The target is a protein-tyrosine phosphatase from Bacillales.

Target sequence: MKHVLFVCTGNTCRSPLAEALLLHKNEEEIEVRSAGVYAADGVPPSVETLEVLKEKNISYQETSNLLTKEMIDWADIVLTMTVSHKQAAAAMYPYAADRIYTLHEFALDDKGRDIMDPIGADTDVYRQTAAEIERLMDHAIPKIKSL

Starting binder sequence: SEEKAKELEKLGKEIANDFFKDDPDQKDEFLEGLARQRGKLKNLAQIMEQLFLQTGDYKGEPKYQEYKKIFEEIVSQ

The predicted pose of the binder on its target:
């Protein structure tokens, strides 16, 4: 069983989308959670994130979670949406820094590449974000299983 | 209170402008986090506590100690 933790800022846009998409792939050996480096607990995902998931027939009923030491310790791998998230998480939990990567970096060895925040954009941008995350997951899943 | 929530958001913006001055993407994401919780004192305090965890490398510096003192005064009233 491999534990994957997705991280963004508030856990309402990008990381819930990543969590839901990976859970939907139904990988038996993978458990998934998400959190935010600057989050409040219990905030629902953005309307656009929920719209994209609904279009894909994915049920998602979680609310936001603040990133905690317990979550970092639970994770075999921490996958952040941006380099800034990686830097923040590593500064908060330096003992875990060697398990914290951006999704681009982990999937494609593409250091410095971010999954851009779709906030303020229409749902088409969120669909593009979801497509990008899915493509990266196709590369990341075999690597997660071999940890 | 609503006034305390405004004070806390203002403090968070001031700290972010200083701490993230060379990282505008991280600054913008933090400020978005604050904006989504506008008026919600408990939620804003939760976000601010994470910022202080990250700025821990700056403990002992007078400006960050002063920011933390102001934070504690706002949330303790």

All structures and binding outcomes here come from computation, not measurement.

Trial 1. What does E32V, in the binder's helix 2, do to the starting design?

Prediction: Binding is weaker. Valine packs against target I119, which the glutamate only grazed, but binder E29 loses its hydrogen bond and packing with target H85. That shift may cost more than the hydrophobic contact gains. The starting design remains the parent, meaning the best design so far.

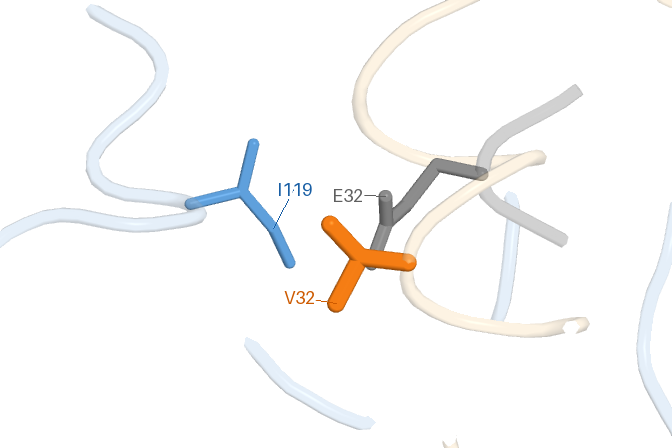
E32V beside target I119, with the old side chain gray, the new one orange and target residues blue. These views use one predicted model apiece and draw its polar contacts as dashes; the text counts only contacts that most of the models share.

Trial 2. How does N43D, in helix 3, fare?

Prediction: Binding is far weaker, with no reliable pose. N43 rests against target A40. Aspartate is similar in size but charged, so repulsion from nearby target D41 is a possible cause. The parent stays.

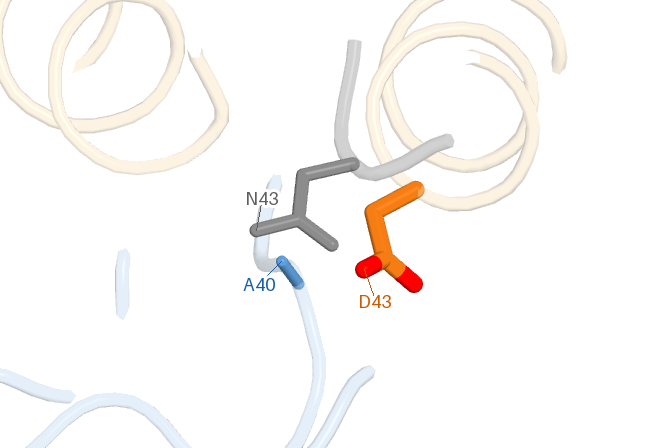
N43D with target A40.

Trial 3. What follows from Q50E/G56Q, in helix 3 and the loop after it?

Prediction: The pair binds more strongly. E50 keeps the glutamine's packing on target Y38 and L66 but loses its contact with M92 and its hydrogen bond to the L67 backbone. Position 56 has no steady contact before or after. Elsewhere, binder D25 gains a hydrogen bond to target S84, while binder E29 loses its salt bridge to target R14. These mixed changes do not clearly explain the gain. Both replacements carry forward.

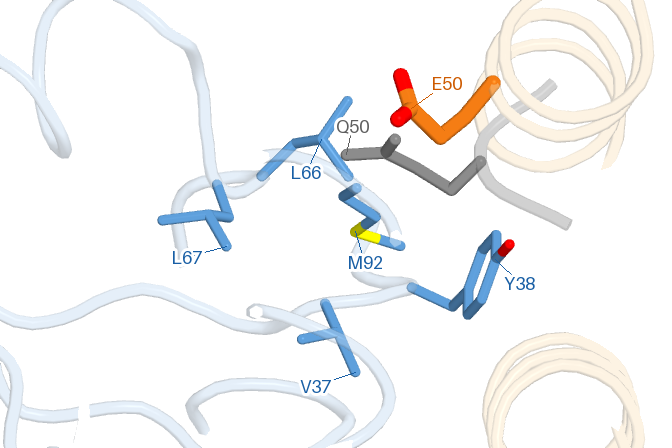
Q50E among target V37, Y38, L66, L67 and M92.

Trial 4. What happens with E29D, in helix 2?

Prediction: Far weaker binding results, and the binder finds no dependable placement. In this parent, E29 hydrogen-bonds to target T9 and S84 and lies against V37, Y38 and A88. Aspartate keeps the charge but is a carbon shorter, and may lack the reach in these surroundings. It is not kept.

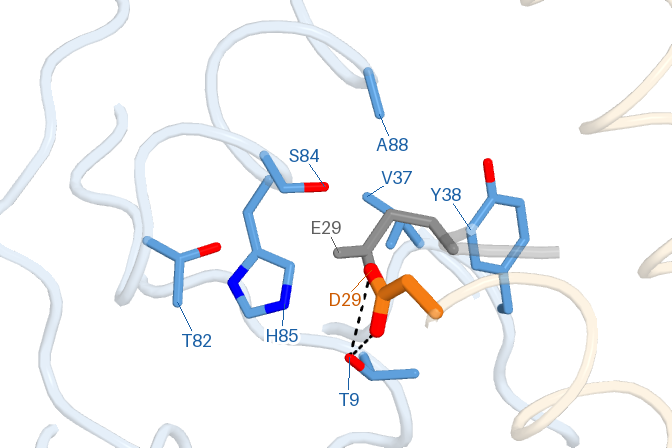
E29D near target T9, V37, Y38, S84 and A88.

Trial 5. What is the effect of D23E/D25G, around the start of helix 2?

Prediction: Binding is about the same. Neither residue at 23 holds a steady contact. G25 gives up the aspartate's hydrogen bond to target S84 and most of its packing there and on Q87, suggesting that these contacts are dispensable. The parent is unchanged.

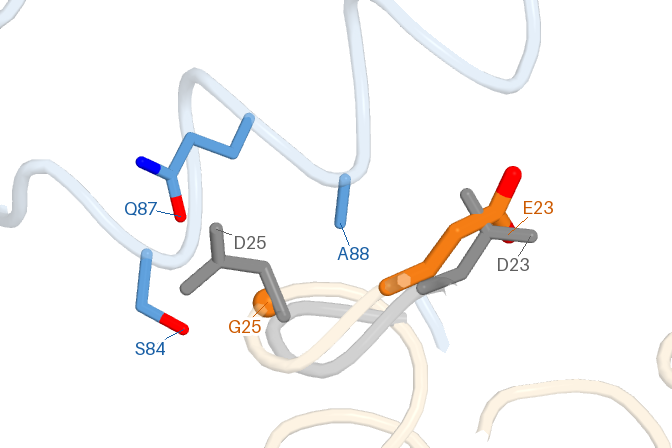
D25G and D23E with target S84, Q87 and A88.

Trial 6. And if the pair is D25G/E29D?

Prediction: This variant binds far more weakly, with no trustworthy pose. Both original side chains hydrogen-bond to target S84. Since E29D alone has the same outcome on this parent, it is the likelier cause. Neither replacement is kept.

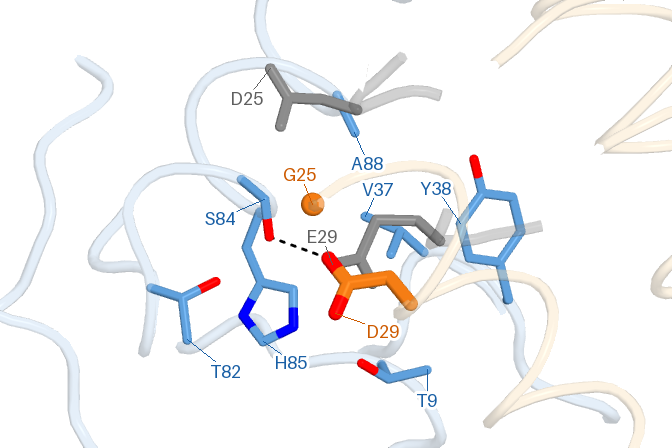
E29D and D25G near target T9, Y38, S84 and A88.

Trial 7. How does F30H/L51Q, spanning helices 2 and 3, compare?

Prediction: Binding is much weaker and the pose uncertain. F30 packs against target Y38, and L51 brushes it. Making both more polar may spoil the hydrophobic setting of that ring. The parent stands.

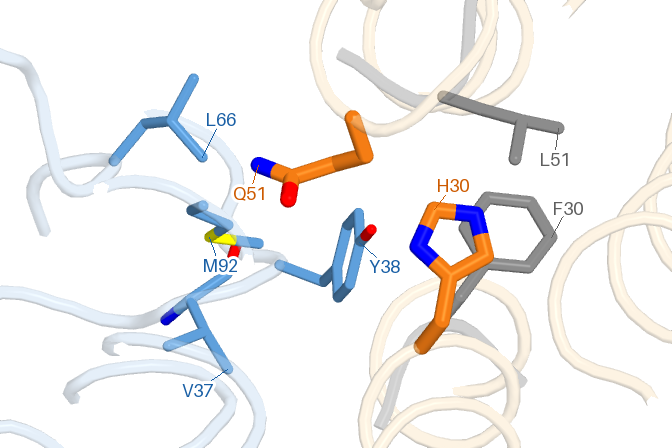
L51Q and F30H laid onto the parent's pose, with target V37, Y38, L66 and M92.

Trial 8. What comes of E29R/G33F, both in helix 2?

Prediction: Binding weakens greatly, and no convincing complex forms. Arginine reverses the charge of a hydrogen-bonding partner of target T9 and S84. Phenylalanine adds a ring where glycine just touches T9 and Y38. Either could crowd the site, and both are dropped.

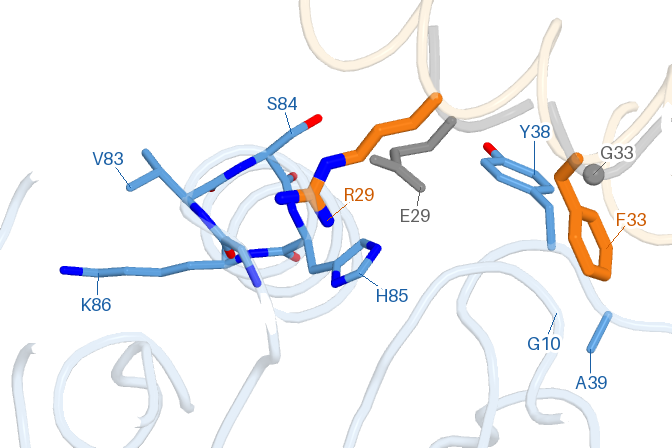
E29R and G33F laid onto the parent's pose, near target G10, Y38, S84 and H85.

Trial 9. What does Q46R/Q54R do in helix 3?

Prediction: Binding is far weaker, without a settled pose. Q46 hydrogen-bonds to target D41, and Q54 rests on target M92. Arginine could in principle pair with D41, whereas a long charged side chain seems less suited to M92, but the two effects cannot be separated. The parent stays.

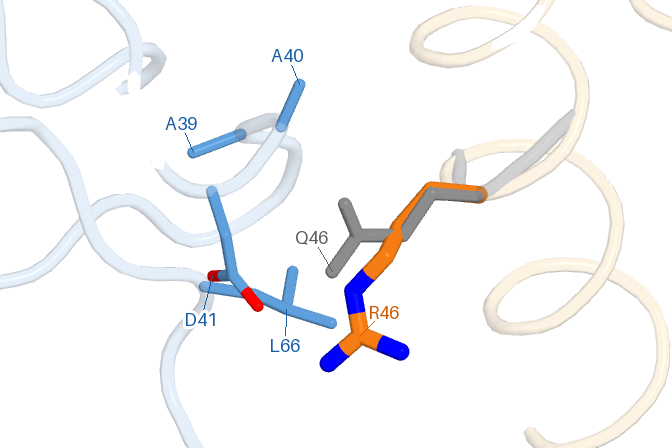
Q46R laid onto the parent's pose, with target A39, A40, D41 and L66.

Trial 10. How does D23E/E29D/F30A/E50N fare?

Prediction: Together they give stronger binding. N50 hydrogen-bonds to the backbone of target V37 and L67, which E50 did not, and packs on L66 and M92. An amide can donate hydrogen bonds as well as accept them, which suits exposed backbone. D29 keeps the bond to target S84, A30 still touches Y38, and E23 grazes Q87. Binder L51 now packs on Y38 too.

E29D is thus tolerated in new company, perhaps because the smaller residues let the helices settle differently. No single replacement can take the credit, and all four carry forward.

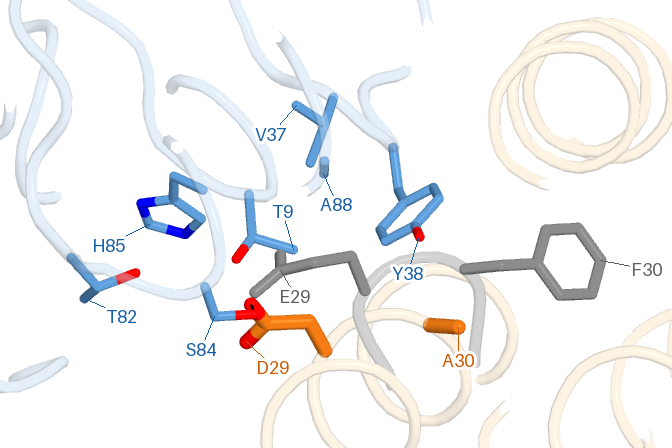
E29D and F30A near target T9, Y38, S84 and A88.

Trial 11. What is the result of Q37L/N50L, in helices 2 and 3?

Prediction: Binding falls off sharply. L37 packs more closely on target A40, and L50 still meets L66 and M92. However, leucine's side chain cannot hydrogen-bond to the target's V37 and L67 backbone, a plausible reason for the loss. Neither is kept.

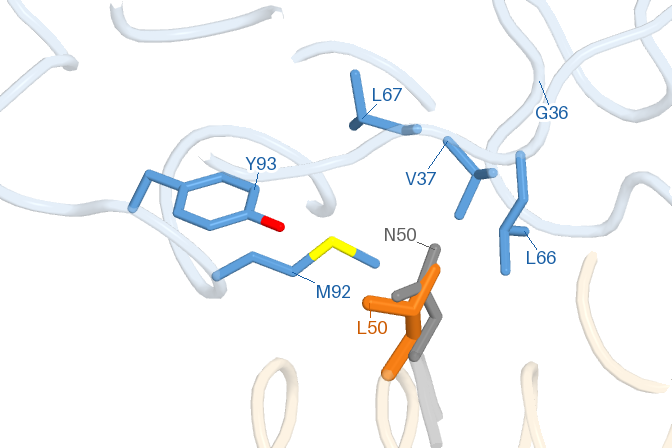
N50L among target V37, L66, L67 and M92.

Trial 12. What about N50I/Q54M, both in helix 3?

Prediction: Binding is far weaker, and the placement is unreliable. The pair removes the amides that bond to the target's V37 and L67 backbone and, from position 54, to Y38. Hydrophobic side chains apparently do not compensate. The parent remains.

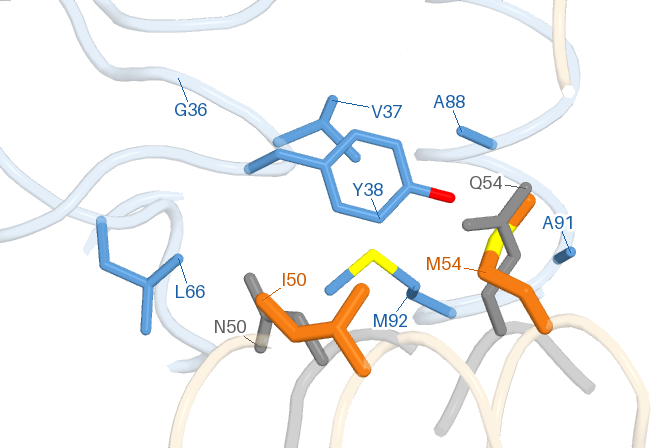
N50I and Q54M with target V37, Y38, L66, A88 and M92.

Trial 13. How does N50W/L51W change things?

Prediction: Much weaker binding follows, with no clear pose. Adjacent tryptophans may be too bulky where N50 meets the target backbone and L51 meets target Y38. Both are discarded.

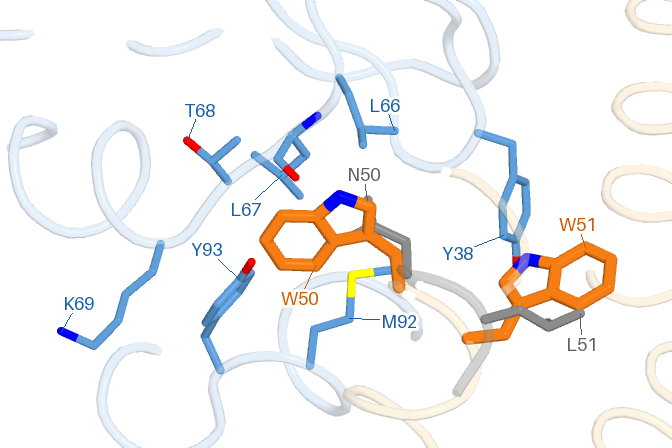
N50W and L51W laid onto the parent's pose, near target Y38, L66, L67 and M92.

Trial 14. What does D29H/Q54L do?

Prediction: The variant binds more weakly. H29 keeps the hydrogen bond to target S84, adds one to T9 and packs on H85. L54 keeps the packing on target A88 and M92 but loses the bond to Y38, and binder Q26 loses its bond to target Q87. With both gains and losses, the contacts leave the cause open. The parent stays.

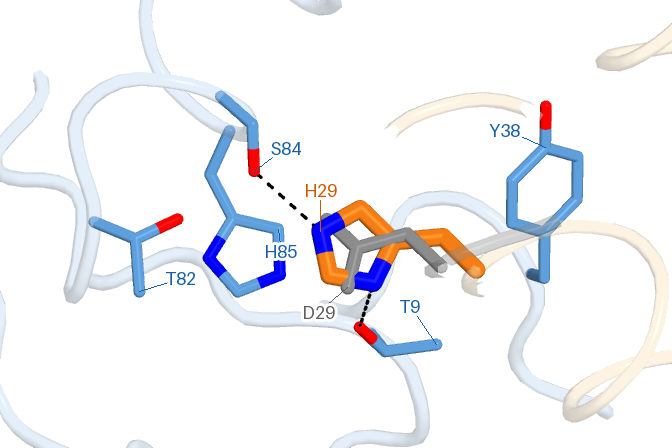
D29H with target T9, Y38, S84 and H85.

Trial 15. How does F20E/N50W, in a loop and helix 3, compare?

Prediction: Binding is far weaker, with no credible pose. F20 only skims target Y38, though a charge there could disturb the binder's own packing. Tryptophan again displaces the backbone-bonding asparagine, making it a likely contributor. Neither carries forward.

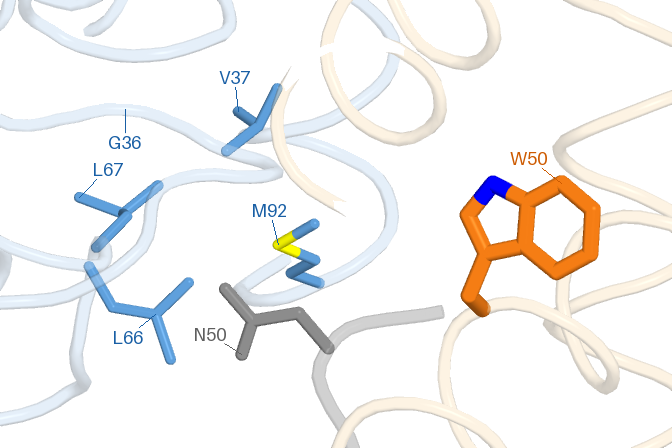
N50W laid onto the parent's pose, among target V37, L66, L67 and M92.

Trial 16. What happens with Q54A, in helix 3?

Prediction: Binding is stronger. Alanine gives up the hydrogen bond to target Y38 and the contact with A88 but still packs on M92, while binder N50 gains packing on Y38. The lost bond is evidently not essential, and a small side chain may let the helix sit more snugly. This becomes the parent.

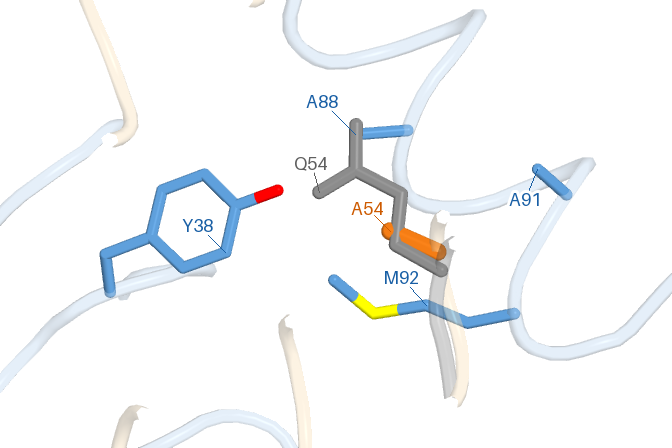
Q54A with target Y38, A88, A91 and M92.

Trial 17. What comes of A30P/R36A/N50Q/I70R?

Prediction: Binding weakens greatly and the pose is in doubt. Proline may distort helix 2 beside target Y38, A36 cannot make the arginine's hydrogen bond to target T12, and Q50 lengthens the amide that meets the target backbone. I70, in helix 4, has no steady target contact. The cause cannot be singled out, and the parent stands.

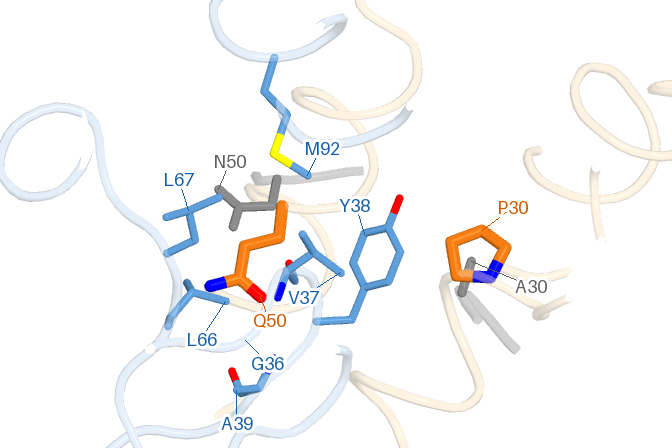
N50Q and A30P laid onto the parent's pose, near target V37, Y38, L66 and L67.

Trial 18. How does Q26M/Q46K, in helices 2 and 3, fare?

Prediction: This pair strengthens binding. Q26 packed on target S84 and bonded to it through its own backbone, whereas the flexible, nonpolar M26 lies across S84, Q87 and A88. K46 forms a salt bridge with target D41, which Q46 only brushed in the parent. Either or both could help, and both carry forward.

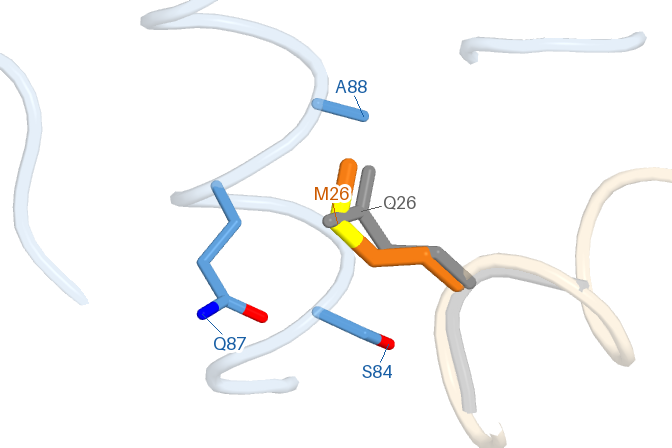
Q26M against target S84, Q87 and A88.

Trial 19. What is the effect of D25G/G33W?

Prediction: Binding is far weaker. G25 removes a negative charge near target D114, and W33 packs on target T9, G10 and Y38, where glycine made little contact. But binder D29 loses its bond to target S84, R36 its bond to T12, and Q37 its packing on A40. Since D25G was tolerated in trial 5, the tryptophan probably wedges the surfaces apart. The parent stays.

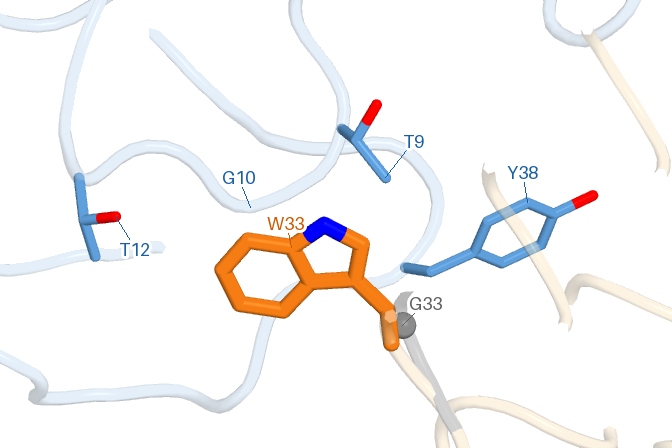
G33W beside target T9, G10, T12 and Y38.

The best design comes from trial 18. It carries D23E/Q26M/E29D/F30A/Q46K/Q50N/Q54A/G56Q and is predicted to bind far more strongly than the start, with a confidently modelled interface.

Final binder sequence: SEEKAKELEKLGKEIANDFFKDEPDMKDDALEGLARQRGKLKNLAKIMENLFLATQDYKGEPKYQEYKKIFEEIVSQ

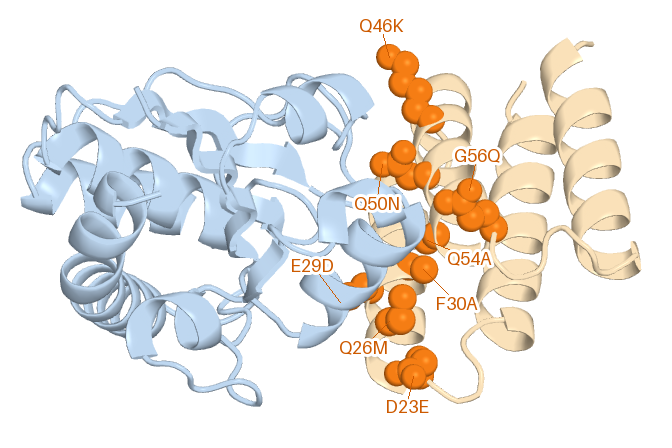
The whole final complex, with the target pale blue, the binder pale orange and side chains that differ from the start as orange spheres.

The predictions favor a binder that surrounds target Y38 with modest side chains, here A30, I47, N50 and L51. At binder position 50 they favor a short amide that reaches the backbone of target V37 and L67. Beside target M92, alanine at 54 is preferred to glutamine, with binder L53 packing alongside and Q56 bonding to the target's A91 and M92 backbone.

Around that center, the favored design has methionine at 26 against the target's S84 to A88 helix, an acid at 29 bonding to T9 and S84, arginine at 36 for T12, neutral asparagine at 43 against A40, and lysine at 46 for D41. The best length for the acid at 29 appears to depend on its neighbors.

The predictions disfavor aspartate at 43 and, though tested only alongside other replacements, large rings at 33 and hydrophobic or bulky residues at 50. Added packing that comes at the price of existing hydrogen bonds often fares poorly, but Q54A shows that not every such bond needs saving.